Scientist: The target is a putative conserved secreted protein from an unclassified Synechococcus, possibly just one domain of it: MKLTPLLSALLLSAAPVVADDFLYLKCDTKIKYNMISPYPEEGEKDHVIYYEVDLKNKILTDLAYIDETYEVKIENGVIFQTSEDYDEEKMLTETMTTEISFDPPGRIVSRASAKSVDNSFEYTAELRGVCETSNTGYEAE

The starting nanobody, numbered sequentially along its chain, is: DVQLQESGGGLVQAGGSLRLSCAASGSIDGFIVAGWWRQAPGKEREFVARIFNGTNTKLADSVKGRFTISIDSAENTLALQMNRLKPEDTAVYYCFAVRLRGYWGQGTQVTVSS

The predicted pose of the binder on its target:
């Protein structure tokens, strides 16, 4: 019986990503929600976010929602994220900004908003909190 | 991105019942608001029901007493029980949720015939 060279070649060709510049943050936050249209409503919720920061590629990932990644700018120990997106199907503009101090670890502030073109739907959300370095990325269990 | 997917729509006679479900790809416990909106042809999208912070419910006046909103934490789904359906309830029903950004489902058609 012969060992297939394909399995060995796959293992040998699978070079690890050289990325020892990962940072993990645990952020204890409070989210404030404000519905503006079609009815006024506000509220708040405590929320813990676990982030992975790829410092080399400048990518921020919310580890509870692994598909939710952001390209960021990193300057002077602060992470900056900005996005603006238009959902053509819903005729809705969404914006989001995030600032995270990580060197030294400290404040997080994030703001999100959505507004429809016809003004029938609008809300804002603001997240504020404090981040600290984590030895582990995500504690789901 | 978080994905929301509705199911349970269909055709029903007036006076009947339907149960809509919304499955989320992330934990529904992370949402501050989850709910249902609907849009009939030629009309603006309108509020139907929402759960705030997992327990505090609100329903539109037009559906109070007929519709019930709930969360099934074990199945990670949001549900809308619709009883005593009327032709005016005919619409596409959208799941909606907010964690920090808002997320919308693709919608499920509900048609109530006379």
């Amino acid at each position: 019986m012969k060992l297939t060279p394909l399995l060995s070649a796959l293992l040998l060709s699978a070079a690890p990503v050289v990325a020892d510049d990962f940072l993990y943050l645990k952020c204890d936050t409070k989210i404030k929600y404000n519905m503006i249209s079609p009815y006024p409503e506000e509220g708040e919720k405590d929320h813990v976010i676990y982030y992975e920061v790829d410092l080399k590629n400048k990518i921020l990932t919310d580890l509870a929602y692994i598909d939710e990644t952001y390209e960021v700018k990193i300057e002077n120990g602060v992470i900056f994220q900005t996005s603006e997106d238009y959902d053509e199907e819903k005729m809705l503009t969404e914006t989001m900004t995030t600032e995270i101090s990580f060197d030294p670890p400290g404040r997080i502030v994030s703001r999100a908003s959505a507004k429809s073109v016809d003004n029938s739907f609008e809300y804002t959300a603001e997240l504020r909190g404090v981040c600290e370095t984590s030895n582990t990325g995500y504690e789901a269990e | 991105d978080v994905q929301l997917q509705e199911s349970g729509g269909g055709l029903v006679q007036a006076g009947g019942s339907l149960r809509l479900s919304c499955a989320a790809s992330g934990s529904i416990d992370g949402f501050i608001v989850a709910g249902w909106w609907r849009q009939a042809p030629g009309k603006e999208r309108e509020f139907v029901a929402r759960i705030f912070n997992g327990t505090n419910t609100k329903l539109a006046d037009s559906v109070k007493g007929r519709f019930t909103i709930s969360i099934d934490s074990a199945e990670n789904t949001l549900a809308l029980q619709m009883n005593r359906l009327k032709p005016e309830d005919t619409a596409v029903y959208y799941c909606f949720a907010v964690r920090l950004r808002g997320y919308w489902g693709q919608g499920t058609q509900v048609t109530v015939s006379s």

All structures and outcomes here come from computer prediction, and none is confirmed by experiment.

Explain what asparagine in place of the nanobody's Lys58 does to binding.

Colleague: It leaves predicted binding about unchanged. Lys58, in CDR2, only grazes the target's Glu41, and asparagine likewise only grazes the target's Tyr39. Elsewhere, the binder's Arg99 gains a hydrogen bond to the target's His47, while its Arg101 loses a salt bridge to Glu94. Position 58 seems too peripheral to matter much here, and the starting design remains the current lead.

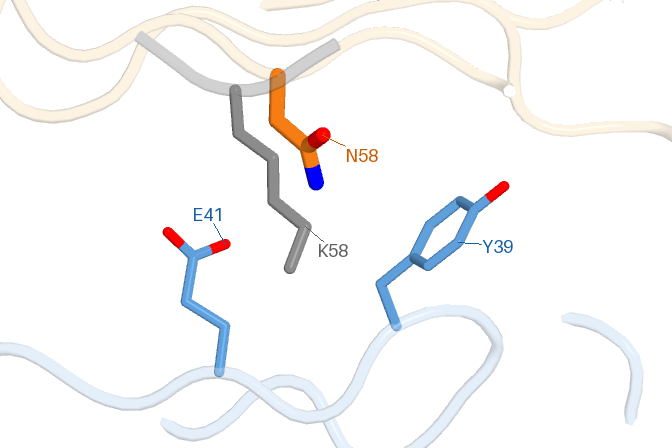
Asparagine in place of Lys58 near the target's Tyr39 and Glu41, with the old side chain gray, the new one orange and target residues blue. In every panel, a dashed line is a polar contact in that particular model; the description keeps to bonds found in a majority of the models.

Scientist: Rate aspartate in place of Asn53 as a modification to binding.

Colleague: Neutral, the prediction suggests. This CDR2 asparagine hydrogen-bonds to the target's Lys45, and aspartate rests against the same lysine and forms a salt bridge. Charged groups are costly to pull out of water, so a salt bridge need not beat the hydrogen bond it displaces. Asn53 stays.

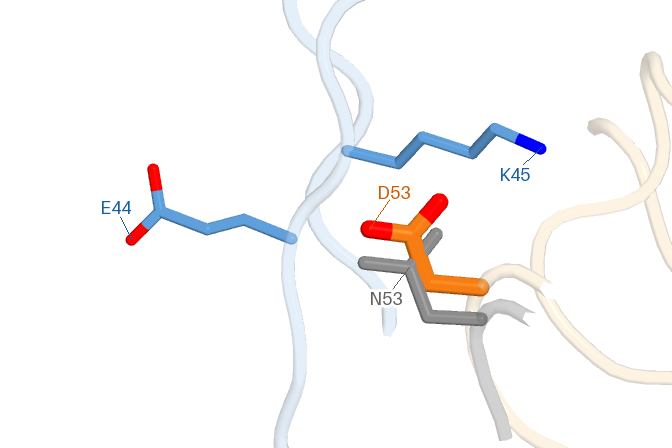
Aspartate in place of Asn53, with the target's Glu44 and Lys45.

Scientist: Would you keep or drop the mutant with arginine in place of Phe31 and tryptophan in place of Arg99?

Colleague: Drop it; predicted binding suffers. In CDR1, Phe31 hardly reaches the target's Lys45, whereas arginine hydrogen-bonds to the target's Tyr65. In CDR3, Arg99 forms salt bridges with the target's Asp62 and Glu68 and lies against Tyr65. Tryptophan gives up the bridges and packs against the target's Ile31, His47 and Tyr65.

The binder's framework gains some contact, but its Ser27 and Asn53 lose hydrogen bonds and its Val98 leaves the target's Tyr33. A bulky ring might be unsettling the loops, though either replacement could be responsible.

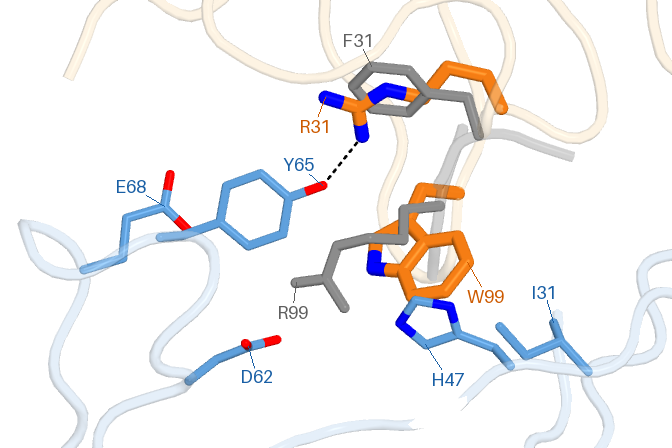
Tryptophan in place of Arg99 and arginine in place of Phe31, with the target's Ile31, His47, Asp62, Tyr65 and Glu68.

Scientist: Would tyrosine in place of Ser27, together with tyrosine in place of Phe52, count as affinity-maturing?

Colleague: No, predicted affinity stays flat. Position 27 in CDR1 hydrogen-bonds to the target's Tyr65 through its backbone, which either residue can do. In CDR2, Phe52 lies against the target's Gly43, and tyrosine adds packing on the target's Tyr33 and a hydrogen bond to its Glu44 backbone. The binder's Arg50 and Trp104 also gain packing, while Val98 loses it. The extra contacts bring no net benefit, so the current lead stands.

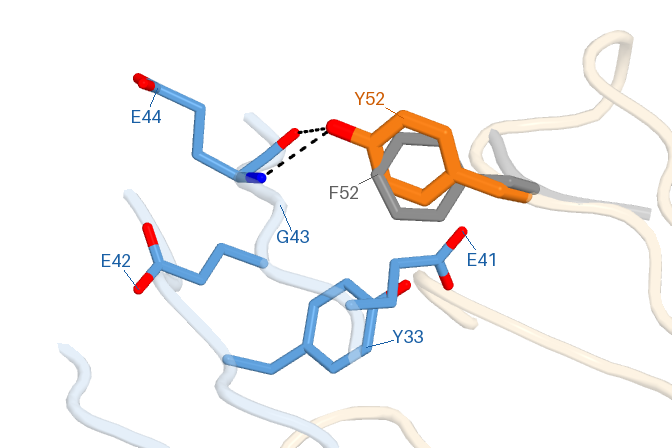
Tyrosine in place of Phe52, with the target's Tyr33 and Glu41 through Glu44.

Scientist: Explain what glycine in place of Asp29 does to binding.

Colleague: It makes essentially no difference to modelled binding. This CDR1 residue hydrogen-bonds to the target's Lys45 through its backbone, and glycine preserves that bond. The acidic side chain appears dispensable, but removing it gains nothing, so Asp29 stays.

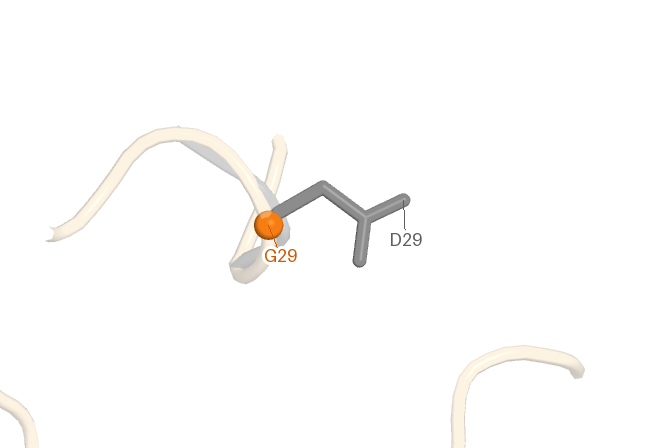
Glycine in place of Asp29, with no target residue near enough to be drawn.

Scientist: How do you rate serine in place of Phe52 combined with arginine in place of Tyr103?

Colleague: Most likely neutral, going by the prediction. Serine trades the ring's packing on the target's Gly43 for a hydrogen bond to Glu41. In CDR3, arginine turns tyrosine's hydrogen bond to the target's Glu68 into a salt bridge. The binder's Ile32, Val33 and Phe47 find new packing, while Asp1 and Ser27 lose backbone hydrogen bonds and Ile32 leaves the target's Glu44. Gains and losses may simply cancel, and neither replacement goes forward.

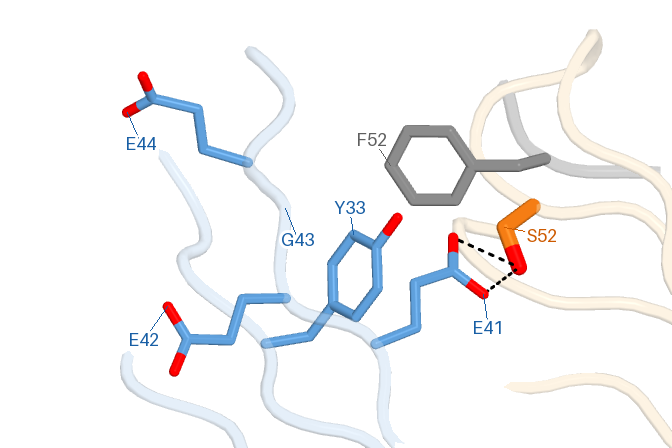
Serine in place of Phe52, with the target's Tyr33 and Glu41 through Glu44.

Scientist: Would you keep or drop isoleucine in place of Val98?

Colleague: Keep it; predicted binding improves. Val98, in CDR3, packs against the target's Tyr33 and Tyr123, and isoleucine retains only Tyr123 in this model, so its own contacts don't explain the gain. Elsewhere, the binder's Arg50 settles against the target's Tyr39, and the Gly102 backbone gains a hydrogen bond to the target's Glu94. A slightly larger hydrophobic side chain may seat the loop better on this aromatic patch. This mutant becomes the current lead.

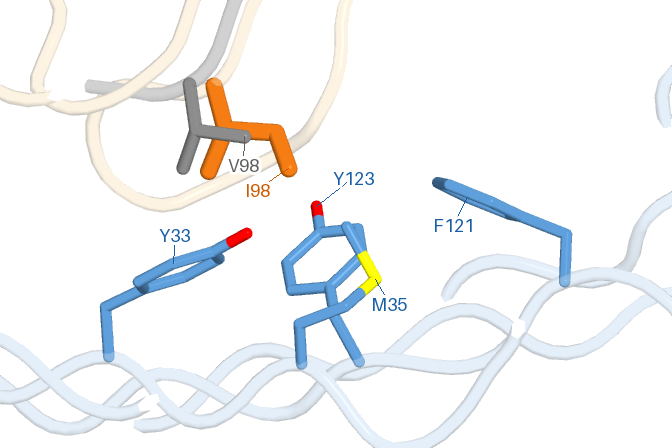
Isoleucine in place of Val98, with the target's Tyr33, Met35, Phe121 and Tyr123.

Scientist: Is glycine in place of Asp29, paired with threonine in place of Arg101, an affinity-maturing change?

Colleague: No, it erodes predicted affinity. In the current lead, Asp29 only brushes the target's Lys45, and glycine restores the backbone hydrogen bond there. Arg101, in CDR3, forms a salt bridge with the target's Glu94 and packs on Met96, while threonine keeps only the packing.

Glycine alone was neutral in the starting design, so suspicion falls on threonine. The bridge may not be the whole reason, since it also disappeared in the Asn58 mutant at no evident cost. Both replacements are left behind.

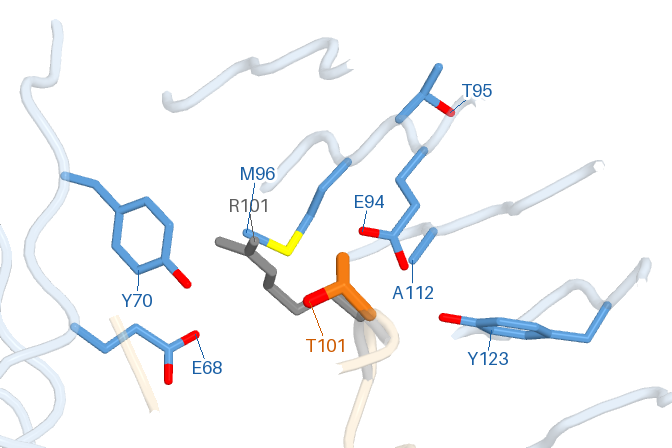
Threonine in place of Arg101, with target residues including Glu68, Glu94, Met96 and Tyr123.

Scientist: Explain what happens to binding with leucine in place of Arg99 and serine in place of Gly102.

Colleague: The pair enhances predicted binding. Arg99 gives up its salt bridges to the target's Asp62 and Glu68, its hydrogen bond to His47 and its packing on Tyr65, and leucine packs against the target's Ile31 and His47 instead. Serine, also in CDR3, keeps glycine's backbone hydrogen bonds to the target's Glu94 and Tyr123. It adds another hydrogen bond to Glu94 and nestles against Phe121 and Tyr123.

Nearby, the binder's Ile98 reaches the target's Phe121. Its Asn53 switches from the target's Lys45 to the Glu44 backbone, and Ser27 loses its hydrogen bond. CDR3 plausibly fits more snugly, though the credit can't be divided. Tryptophan at 99 touched Ile31 and His47 too, in a mutant that fared worse, so those contacts guarantee nothing. Both replacements join the current lead.

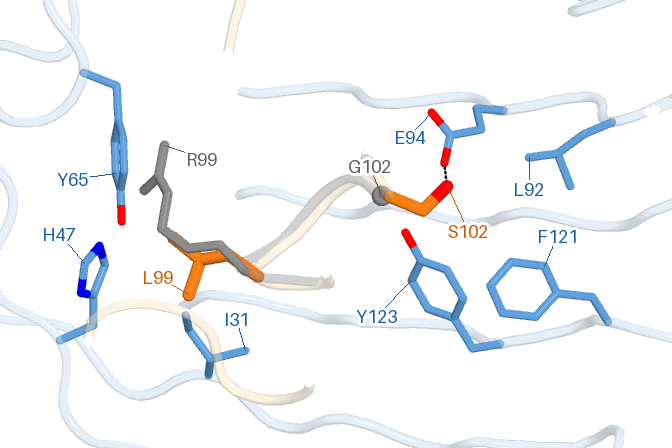
Leucine in place of Arg99 and serine in place of Gly102, with target residues including Ile31, His47, Glu94, Phe121 and Tyr123.

Scientist: Rate leucine in place of Phe52.

Colleague: Beneficial, according to the prediction. In the current lead, Phe52 packs on the target's Tyr33 and Gly43. Leucine keeps Tyr33 and shifts toward Glu41, while the binder's Arg50 loses its packing on the target's Tyr39. The contacts alone give no clear reason, but a smaller, branched side chain may fit this spot better while staying hydrophobic. Leu52 is carried forward.

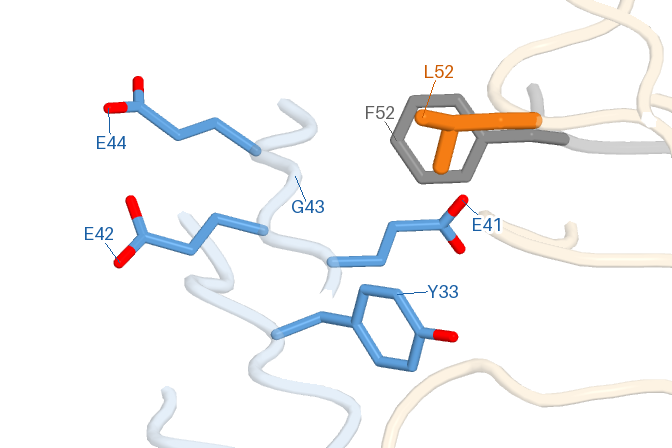
Leucine in place of Phe52, with the target's Tyr33 and Glu41 through Glu44.

Scientist: Would you keep or drop lysine in place of Val33 together with asparagine in place of Leu52?

Colleague: Drop it; predicted binding suffers badly. The binder's Val33, in CDR1, and its Leu52 both pack against the target's Tyr33, and both replacements abandon that ring. Lysine lies along the target's Met35 and forms a salt bridge with Glu41, and asparagine hydrogen-bonds to the same glutamate. The binder's Asp29 also loses its backbone hydrogen bond to the target's Lys45.

Polar links to Glu41 seem a poor exchange for hydrophobic cover on the tyrosine. An earlier mutant tolerated serine at 52 with Val33 intact, which hints at lysine or the combination as the trouble.

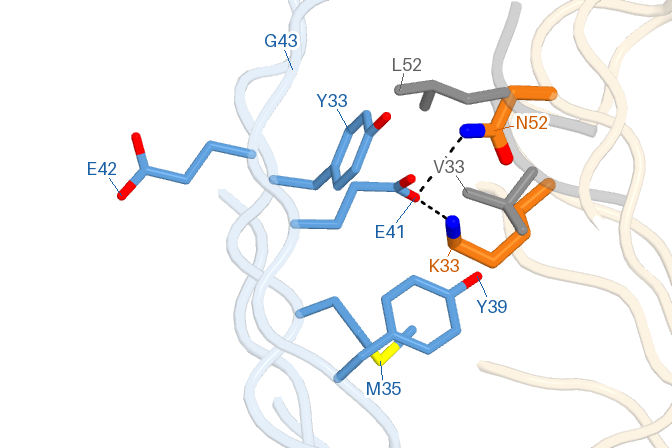
Lysine in place of Val33 and asparagine in place of Leu52, with target residues including Tyr33, Met35 and Glu41.

Scientist: Would serine in place of Ile32, with threonine in place of Ile98, mature affinity?

Colleague: No, computed affinity falls. Ile32, in CDR1, spans the target's Tyr33, Gly43, Glu44 and Lys45, but serine reaches only Tyr33. Ile98 now packs against the target's Tyr33, Phe121 and Tyr123, whereas threonine keeps only Tyr123, adding a hydrogen bond to it.

The binder's Leu100 and Ser102 lose their backbone hydrogen bonds to the target's Tyr123, though Leu99 gains one, and Asn53 lets go of the target's Glu44 backbone. Small polar side chains probably leave these surfaces underpacked, but I can't say which costs more. Both isoleucines stay.

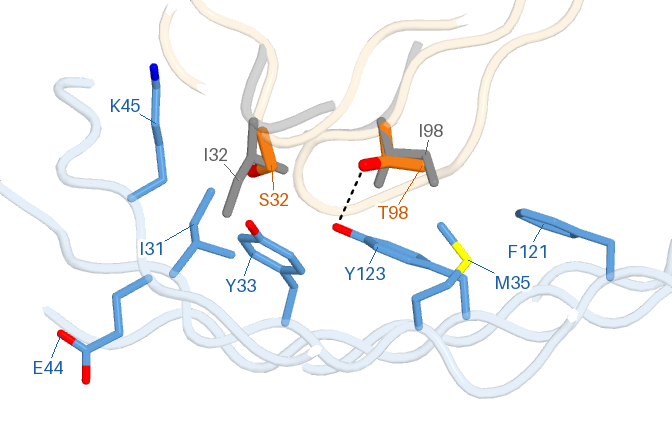
Serine in place of Ile32 and threonine in place of Ile98, with target residues including Tyr33, Glu44, Lys45, Phe121 and Tyr123.

Scientist: Explain the effect of lysine in place of Arg50.

Colleague: Predicted binding is about the same. This CDR2 arginine forms a salt bridge with the target's Glu41. Lysine preserves it, packs against that glutamate and hydrogen-bonds to the backbone of the target's Pro38 and Tyr39, while the binder's Leu52 picks up the target's Gly43. Either positive side chain seems to serve, and the current lead keeps arginine.

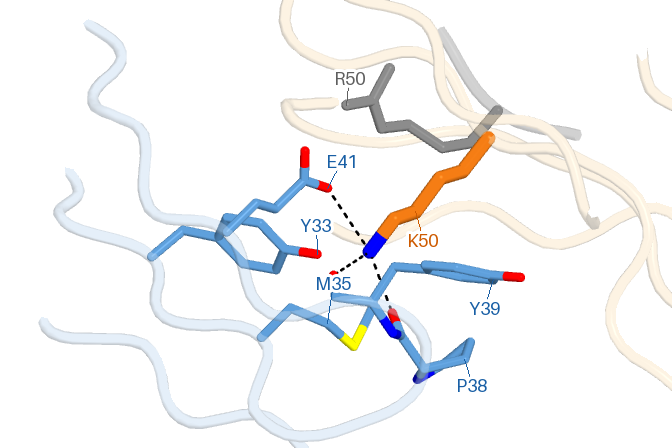
Lysine in place of Arg50, with target residues including Pro38, Tyr39 and Glu41.

Scientist: Rate aspartate in place of Gly30.

Colleague: Probably neutral, the model suggests. Gly30, in CDR1, only skims the target's Lys45, and aspartate makes just glancing contact with Lys45 and Tyr65. No salt bridge forms, so the new charge appears to have little to do. Glycine stays.

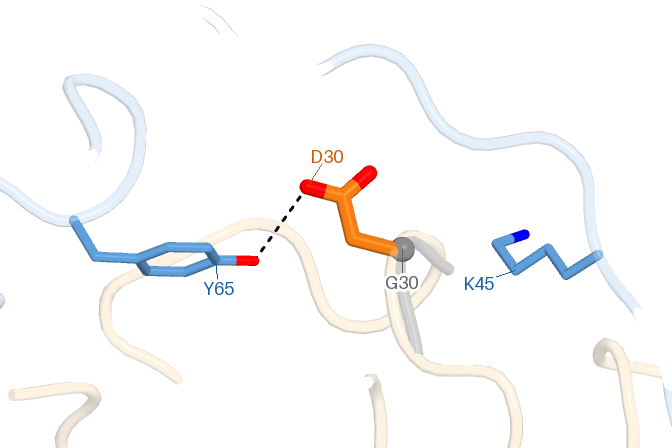
Aspartate in place of Gly30, with the target's Lys45 and Tyr65.

Scientist: Would you keep or drop methionine in place of Ile32?

Colleague: Either way; predicted binding barely shifts. Methionine covers the same target residues as isoleucine, Tyr33 and Gly43 through Lys45, and also reaches the target's Ile31. A sizeable hydrophobic side chain seems sufficient here, with no reward for extra length, so Ile32 stays.

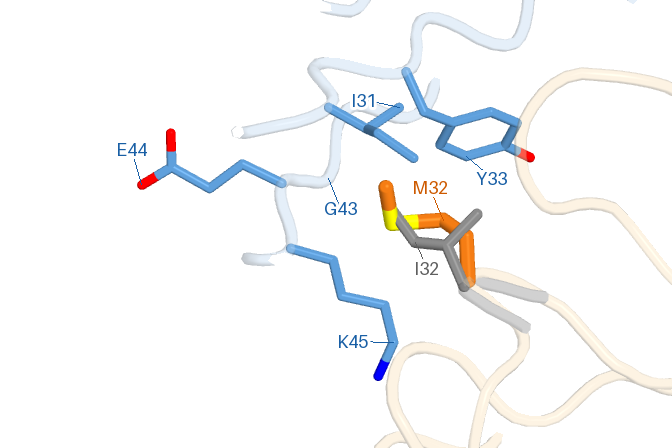
Methionine in place of Ile32, with the target's Ile31, Tyr33, Gly43, Glu44 and Lys45.

Scientist: Which design comes out best overall?

Colleague: The one carrying Leu52, Ile98, Leu99 and Ser102. Its predicted binding is far better than the starting design's, and its interface is modelled with confidence. Its sequence is: DVQLQESGGGLVQAGGSLRLSCAASGSIDGFIVAGWWRQAPGKEREFVARILNGTNTKLADSVKGRFTISIDSAENTLALQMNRLKPEDTAVYYCFAILLRSYWGQGTQVTVSS

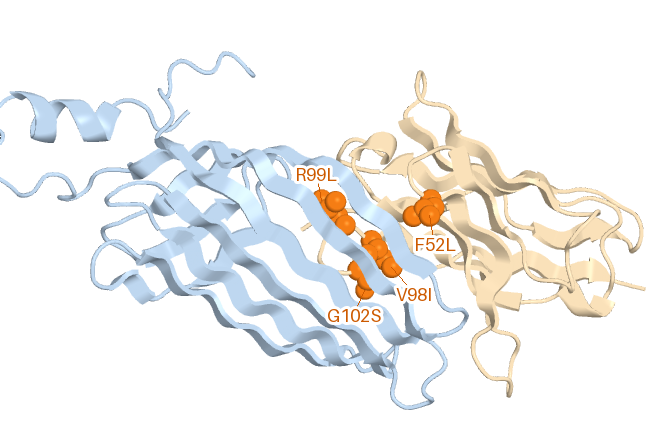
The final complex, with the target pale blue, the binder pale orange and the side chains that differ from the start as orange spheres.

Scientist: So what does this target want from a binder?

Colleague: The predictions favor medium-sized hydrophobic side chains on its aromatic and nonpolar surfaces. The binder's Ile32, Val33, Leu52 and Ile98 surround the target's Tyr33, with Ile98 extending to Phe121 and Tyr123. Leu99 meets the target's Ile31 and His47, and Leu100 covers Met96, Ala112, Ala125 and Leu127. The framework's Trp37, Phe47 and Trp104 add packing around the target's Pro38, Tyr39 and Phe121, although neither they nor Leu100 are varied here.

Around that core, the favored design has a positive side chain at 50 for the target's Glu41, arginine at 101 and a small hydroxyl at 102 for Glu94, and CDR3 backbone hydrogen bonds to Tyr123. Binder positions 27, 29, 30, 53 and 58 offer little with the residues tried.

The predictions argue against making 33 and 52, or 32 and 98, polar together. They also caution against shortening Arg101 or putting a bulky ring at 99, though that evidence comes from paired replacements. Above all, an added salt bridge or hydrogen bond is not enough to improve predicted binding, especially when it costs hydrophobic packing.